An arginine on one of the target's strands is the landmark of this site. A glutamate lies close by on the same strand, and beyond this charged pair are a hydrophobic patch and a second glutamate. The target is a bacterial plasmid stabilization system protein, and our binder is an antibody Fv.

Here is the target: MKLNFMYEIRFSGAKAKKDFKNLLKKCNSNVKRRLEDRLKKSPYLSANYSDQLSKIEKKQAYFCYPLSGSNRILYIVIEEAKTVMIFFSGNDDAEQRFLKFHGKKKVNL

And here is the starting antibody: VH: QVQLVQSGAEVKKPGSSVKVSCKASGYNFLYFEIHWVRQAPGQGLEWIGYISPGDGETEYNQKFKDKATITADESTNTAYMELSSLRSEDTAVYYCARKGQGLAYWGQGTLVTVSS VL: DIQMTQSPSTLSASVGDRVTITCSASSSSYRFHWYQQKPGKAPKLLIYTISNLQSGVPARFSGSGSGTEFTLTISSLQPDDFATYYCHQRYNGLNTFGQGTKVEVK

Co-folded model of the target and the binder:
């Protein structure tokens, strides 16, 4: 069965949207196309990220799509809405800061 | 269980404005769009617009771009729709609805009556 | 903006009839849905994404479509099915309802 774009992309906030757009500016067209295909057609094929958030109440599975230069896109899939919600885009240093921030607050993503 | 509870009926004079609320419960408010749909007496359904509460993205039917303003308050899990410069033609029941793949959950509707 | 033409506007039918309602859209988007509405009530989702039956909706309802033509079928009309039906399409974030089809007692 040929997969269509079944999912729509949303963001957990304005910062997540801005960071994602800034990261895409660094990507060539082939990388952008593969990312779009993954997020909009087959978002569950990315690596599981849920263990990194294990101390926080989890309502659904979390995913990581890696990119070059230690960059990654972190997202959840809201199947009922057919939505991929991106909550982080950046490199490993930025990810460590993100995890420390959420480790100091209760996160309900 | 998912619930959308709307504010009560309003009677307004032409030229005034009204703000209708839609309080959501039973799910994560940030994960789903809230749509607004109106129905004038004896007429069909008319889509007004939506908001995605997570990133604040909105989209409007062109007919309503200068009439309606849709907002959301994450702290109270409430979406709002404000209608400005009301006319008698704006008399309708206004619904909010939550998007899954279609609009599976609807508020009870809010009657807005515009008369002098 | 999505253009949508729903037909017929009114349909007279008897219990047991096969009922067919058609929408013609300006977009081939598969984000296409059907709703039932009874007087004084909010609309009820019947079919989402062309052909998927919403939970709690009887199996006599079915949806189909290809290109820009979409169809709702009630295989054997029941007394509870006398209502108004609306199609709905989403394309690039824009949404449009058809004008409705009232199904009434013959």
């Amino acid at each position: 069965m040929k997969l269509n774009f079944m999912y729509e992309i949303r963001f957990s906030g304005a910062k997540a949207k801005k960071d994602f757009k800034n990261l895409l500016k660094k990507c060539n067209s082939n990388v952008k196309r593969r990312l779009e295909d993954r997020l909009k057609k087959s978002p569950y094929l990315s690596a599981n990220y849920s263990d990194q958030l294990s101390k926080i109440e989890k309502k659904q599975a979390y995913f990581c799509y890696p990119l070059s230069g230690s960059n990654r896109i972190l997202y959840i899939v809201i199947e009922e809405a057919k939505t991929v919600m991106i909550f982080f885009s950046g490199n490993d240093d930025a990810e460590q800061r993100f995890l420390k921030f959420h480790g100091k607050k209760k996160v309900n993503l | 269980q998912v619930q959308l509870v709307q504010s009560g009926a309003e009677v307004k004079k032409p030229g005034s404005s009204v703000k209708v609320s839609c309080k959501a419960s039973g799910y994560n408010f940030l994960y789903f769009e809230i749509h607004w749909v109106r129905q004038a007496p004896g007429q069909g359904l008319e889509w007004i617009g939506y908001i995605s509460p997570g990133d604040g993205e909105t989209e409007y039917n062109q007919k309503f771009k200068d009439k309606a303003t849709i907002t959301a308050d994450e702290s109270t899990n409430t979406a709002y729709m404000e209608l400005s410069s009301l006319r008698s033609e704006d008399t309708a029941v206004y619904y909010c609805a939550r998007k899954g793949q279609g609009l599976a959950y609807w508020g009870q509707g809010t009657l807005v009556t515009v008369s002098s | 903006d999505i253009q949508m033409t729903q037909s017929p506007s009114t349909l007279s039918a008897s219990v047991g009839d096969r009922v067919t309602i058609t929408c013609s859209a300006s977009s081939s988007s598969y984000r296409f849905h059907w709703y039932q509405q009874k007087p004084g009530k909010a609309p009820k989702l019947l079919i989402y994404t062309i052909s998927n039956l919403q939970s709690g909706v009887p199996a006599r309802f079915s949806g189909s479509g290809s290109g820009t033509e979409f169809t709702l079928t009630i295989s054997s009309l029941q007394p509870d099915d006398f209502a108004t039906y609306y199609c709905h399409q989403r394309y690039n974030g824009l949404n449009t309802f058809g004008q409705g089809t009232k199904v009434e007692v013959k």

I'll call the heavy chain HC and the light chain LC, numbering each sequentially rather than by an antibody convention. Every structure and every change in binding comes from a prediction model, and none is measured. Each variant is compared with the template, meaning the best design so far.

We begin in CDR-H1. With HC Tyr31→Arg in place, the binder is predicted to underperform the template by a wide margin. The tyrosine lies against target Ile76, Ile78, Met85 and Leu109, and hydrogen-bonds to the Leu109 backbone. With arginine, the model cannot place the antibody with confidence, so we have no new contacts to read. Presumably a charge is unwelcome on such a greasy patch.

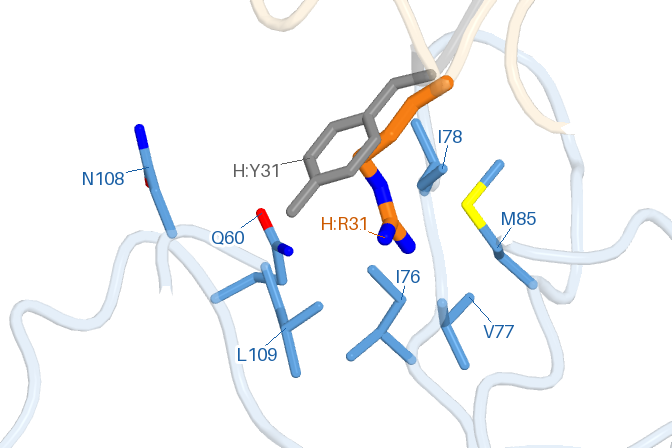
HC Tyr31→Arg laid onto the earlier design's pose near target Ile76, Ile78, Met85 and Leu109, with the old side chain gray, the new one orange and target residues blue. Each close-up shows one of several predicted models, with close polar atoms joined by dashes; some don't hold up in repeat predictions, and the text doesn't count them.

Over in CDR-L1, what LC Arg31→Asp does, basically, is leave predicted binding about as it was. The arginine bonds to the backbone of target Phe5 and rests against Glu8, while the aspartate only grazes Phe5. HC Lys99 also loses its salt bridge to target Glu8 and its bond to the Ala81 backbone. The contacts don't explain why this costs so little. We keep the arginine.

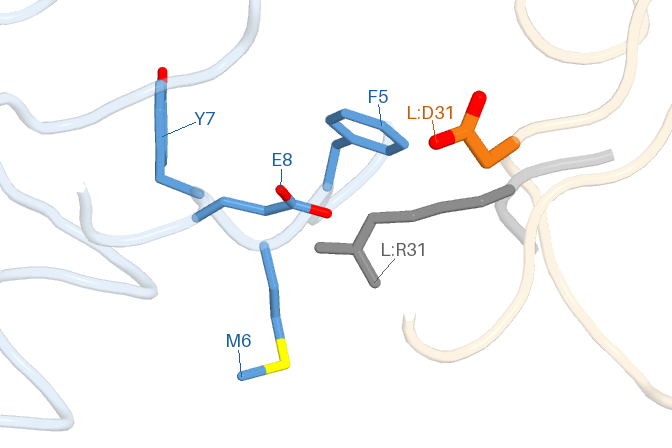
LC Arg31→Asp beside target Phe5, Met6, Tyr7 and Glu8.

Next door, the expected effect of LC Tyr30→Ile is that binding gets stronger. The tyrosine touches target Asn4 and Met6 and hydrogen-bonds to the backbone of Phe5 and Met6. Isoleucine gives up those bonds and simply sits against Met6. Perhaps a compact hydrophobic side chain suits that methionine better, though the contacts alone would not suggest a gain. This becomes our template.

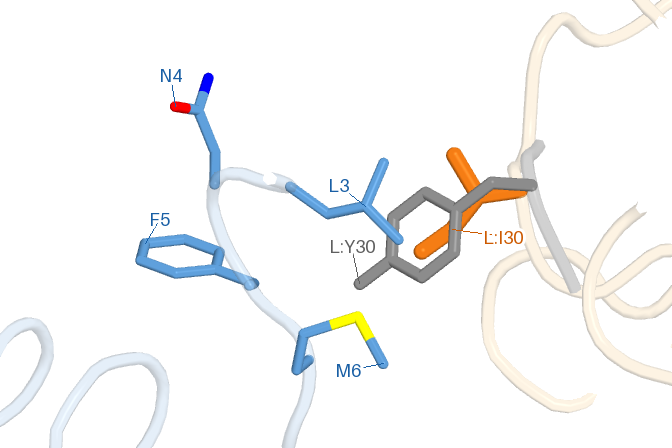
LC Tyr30→Ile with target Asn4, Phe5 and Met6.

Now two swaps together, HC Gly54→Ala in CDR-H2 and HC Gly100→Ala in CDR-H3. This variant's predicted affinity for the target increases. Both glycines only skim the surface, whereas HC Ala54 settles against target Ser12 and HC Ala100 against target Glu80. Meanwhile, HC Asp55 shifts from target Phe11 to Gly13, and HC Ser52 eases off target Arg10. The methyl groups may fill small gaps or steady the loops. We can't divide the credit, and both go into the template.

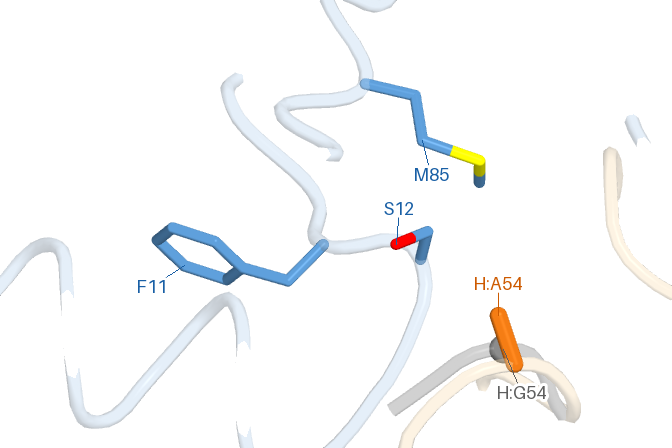
HC Gly54→Ala near target Phe11, Ser12 and Met85.

Per the model, binding after HC Gln101→Ile, in CDR-H3, moves sharply downward. Yet both residues make a backbone-to-backbone hydrogen bond with target Glu80, and both lie against Lys82, so the contacts offer no explanation. My guess is that a flexible, polar side chain suits these charged neighbors better than a branched, oily one. Glutamine stays.

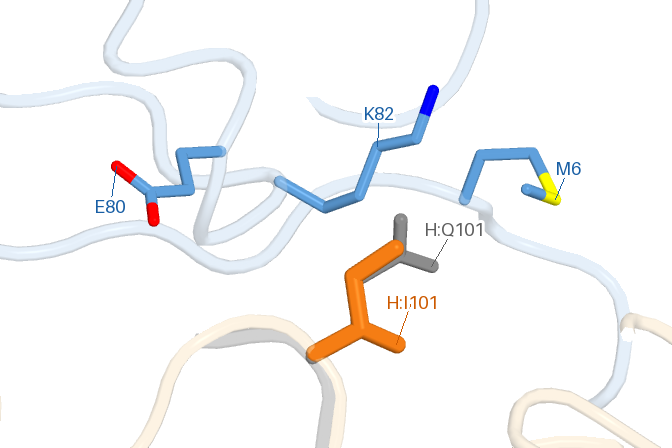
HC Gln101→Ile with target Met6, Glu80 and Lys82.

At the base of the same loop, the predicted effect of HC Arg98→Asn on binding is strongly negative. The arginine forms a salt bridge with target Glu80, and the asparagine makes no lasting contact with the target. It is shorter and uncharged, so the natural inference is that this position needs reach, positive charge or both. We keep the arginine.

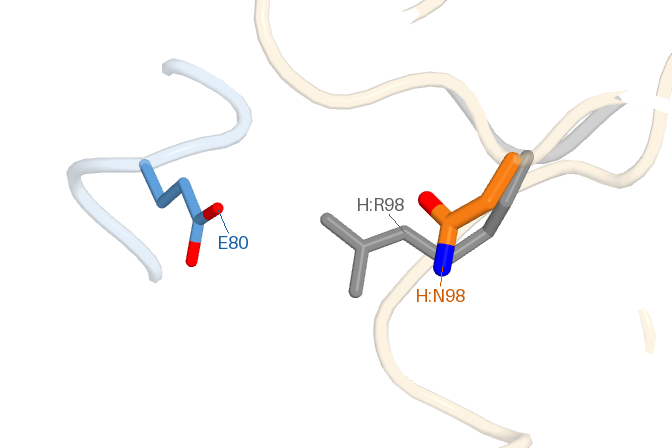
HC Arg98→Asn and target Glu80.

With HC Leu30→Ile in CDR-H1 and HC Asp55→Pro in CDR-H2, the binder is expected to underperform the template. HC Leu30 only brushes target Met85, and the proline extends the aspartate's contact with target Gly13 to Ala14. But look at target Arg10. It now bonds to the backbone of HC Ile30, Tyr31 and Ala54, and loses its salt bridge to HC Glu33 and its hydrogen bond to HC Tyr50. HC Ala54 also leaves target Ser12. That looks like a poor trade, though we can't pin it on either swap. Neither is kept.

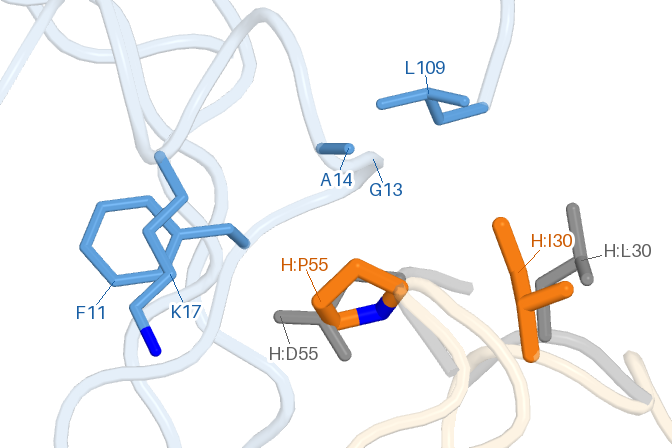
HC Asp55→Pro and HC Leu30→Ile, with target Phe11, Gly13, Ala14, Lys17 and Leu109.

Back in CDR-H3, what HC Ala100→Tyr does is greatly reduce predicted binding. The alanine fits against target Glu80, but with tyrosine the model finds no arrangement it trusts. An aromatic ring is probably too much for a space that suits a methyl group. Alanine remains.

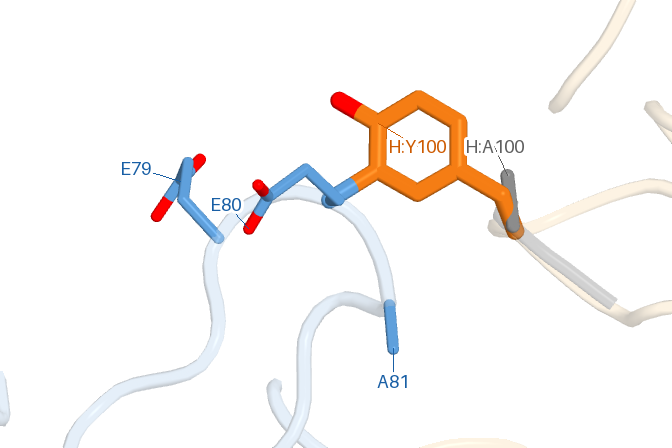
HC Ala100→Tyr near target Glu79, Glu80 and Ala81.

The modelled effect of pairing HC Tyr31→Leu with LC Arg90→Glu, in CDR-L3, is that binding gets weaker. Leucine still covers the hydrophobic patch at target Ile78, Met85 and Leu109, though it loses Ile76 and the bond to the Leu109 backbone. The LC swap replaces a salt bridge to target Glu8 with a nearby like charge, and HC Glu33 now sits close to Glu8 too. HC Tyr50 and Lys99 also lose their hydrogen bonds to target Arg10 and Ala81. I suspect the crowding of acids, but this variant can't separate the two swaps. The template stands.

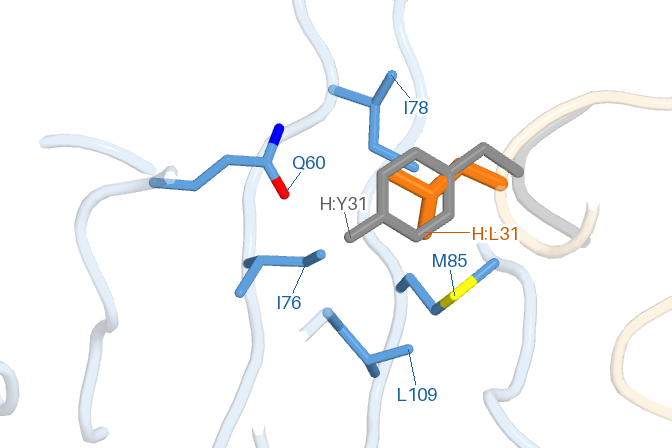
HC Tyr31→Leu with target Ile76, Ile78, Met85 and Leu109.

In CDR-H2, the HC Ser52→Phe variant's computed affinity increases. Serine hardly reaches target Arg10, while phenylalanine presses against both Arg10 and Met85. HC Tyr50 now leans on Arg10 as well. Aromatic rings pair well with arginine's flat, charged head and with methionine, so the ring plausibly serves both neighbors at once. We carry it forward.

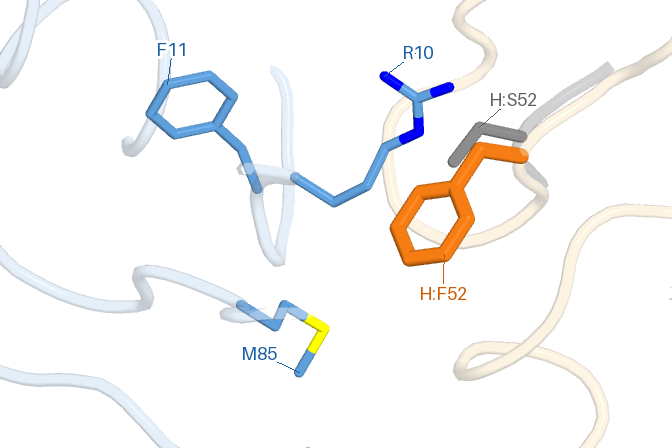
HC Ser52→Phe with target Arg10, Phe11 and Met85.

Two positions along, the model has binding moving steeply downward after HC Ala54→Thr. Both side chains rest on target Ser12, so the contacts don't account for the drop. Threonine branches right beside the backbone, which may crowd the site or strain the loop. We stay with alanine.

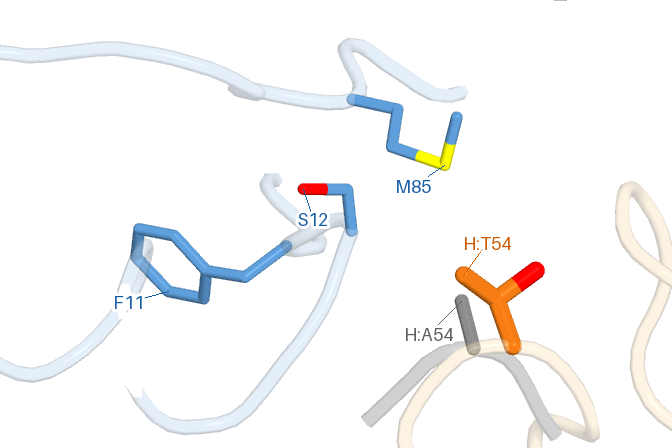
HC Ala54→Thr near target Phe11, Ser12 and Met85.

Returning to CDR-H1, the predicted effect of HC Tyr31→Val is roughly neutral. In this template the tyrosine covers target Ile76, Ile78 and Met85, and valine holds on to the latter two. Set beside the arginine and leucine variants, this suggests that hydrophobic character matters more here than the ring, and it adds to my suspicion of the leucine's partner swap, LC Arg90→Glu. With nothing gained, tyrosine stays.

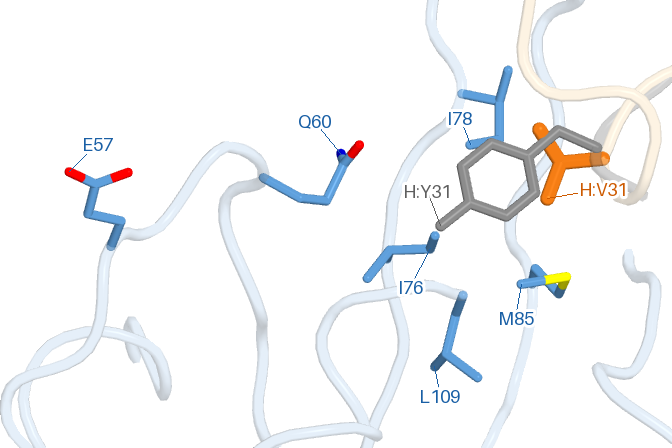
HC Tyr31→Val with target Ile76, Ile78, Met85 and Leu109.

With HC Phe52→Met and HC Ala100→Asn together, the binder is predicted to fall short of the template. The methionine keeps target Arg10 but misses Met85, and HC Tyr50 stops leaning on Arg10. The asparagine only skims target Glu80 and Ala81, where alanine sits snugly on Glu80. Both spots lose packing, so either could be responsible. We keep neither swap.

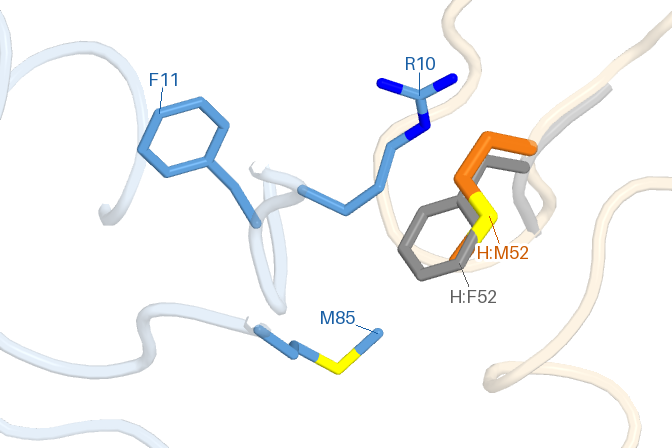
HC Phe52→Met with target Arg10, Phe11 and Met85.

At the far end of CDR-H3, HC Tyr105→His basically leaves expected binding where it was. Each ring makes only glancing contact with target Glu80, so this position probably lies at the fringe of the interface. The template is unchanged.

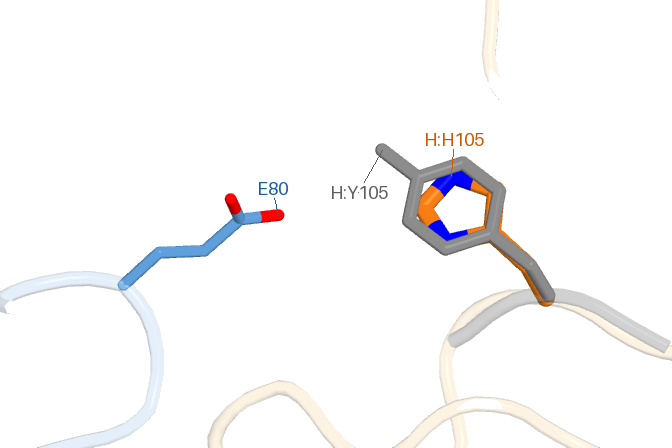
HC Tyr105→His and target Glu80.

The predicted effect of HC Ala100→Leu together with HC Tyr105→Ile is that binding weakens. Leucine lies against target Glu80, as alanine does, while isoleucine loses the tyrosine's faint touch on that residue. Every variant with something larger than alanine at HC position 100 does worse in the model, which hints at limited room, although here the loss of the ring could contribute. Both swaps are dropped.

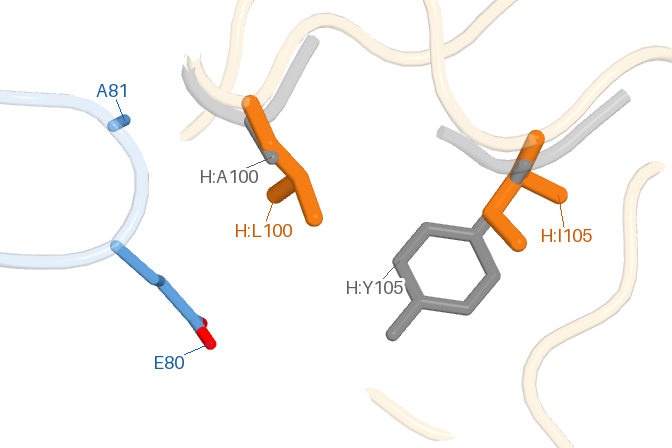
HC Ala100→Leu and HC Tyr105→Ile with target Glu80 and Ala81.

So the best design carries LC Tyr30→Ile, HC Ser52→Phe, HC Gly54→Ala and HC Gly100→Ala. It is predicted to bind far better than the starting antibody, and the model is confident about its interface.

Here is its sequence: VH: QVQLVQSGAEVKKPGSSVKVSCKASGYNFLYFEIHWVRQAPGQGLEWIGYIFPADGETEYNQKFKDKATITADESTNTAYMELSSLRSEDTAVYYCARKAQGLAYWGQGTLVTVSS VL: DIQMTQSPSTLSASVGDRVTITCSASSSSIRFHWYQQKPGKAPKLLIYTISNLQSGVPARFSGSGSGTEFTLTISSLQPDDFATYYCHQRYNGLNTFGQGTKVEVK

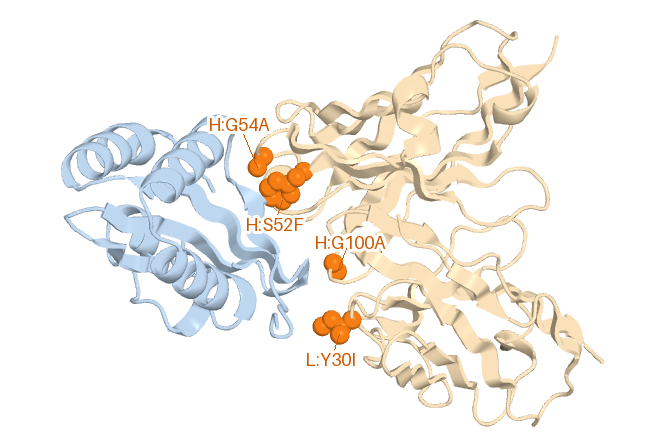
The whole final complex, with the target pale blue, the binder pale orange and the side chains that differ from the start shown as orange spheres.

What, then, does this target want? The predictions favor surrounding target Arg10 with an acid, HC Glu33, and two aromatics, HC Tyr50 and Phe52. They favor a long positive side chain at HC 98 for target Glu80. Target Glu8 pairs with LC Arg31 and Arg90, although the first can be replaced at little predicted cost. For the patch around target Ile78 and Met85, they favor hydrophobic cover, supplied by HC Tyr31, Phe32 and Phe52, with valine about as good at HC 31. Isoleucine at LC 30 suits target Met6, alanines at HC 54 and 100 suit target Ser12 and Glu80, and glutamine is preferred to isoleucine at HC 101, beside target Lys82.

The same predictions argue against a charge at HC 31, shortening and neutralizing HC Arg98, or going larger than alanine at HC 54 or 100. More tentatively, since the evidence comes from paired swaps, they discourage an acid at LC 90 and changes that pull target Arg10 away from its side-chain partners.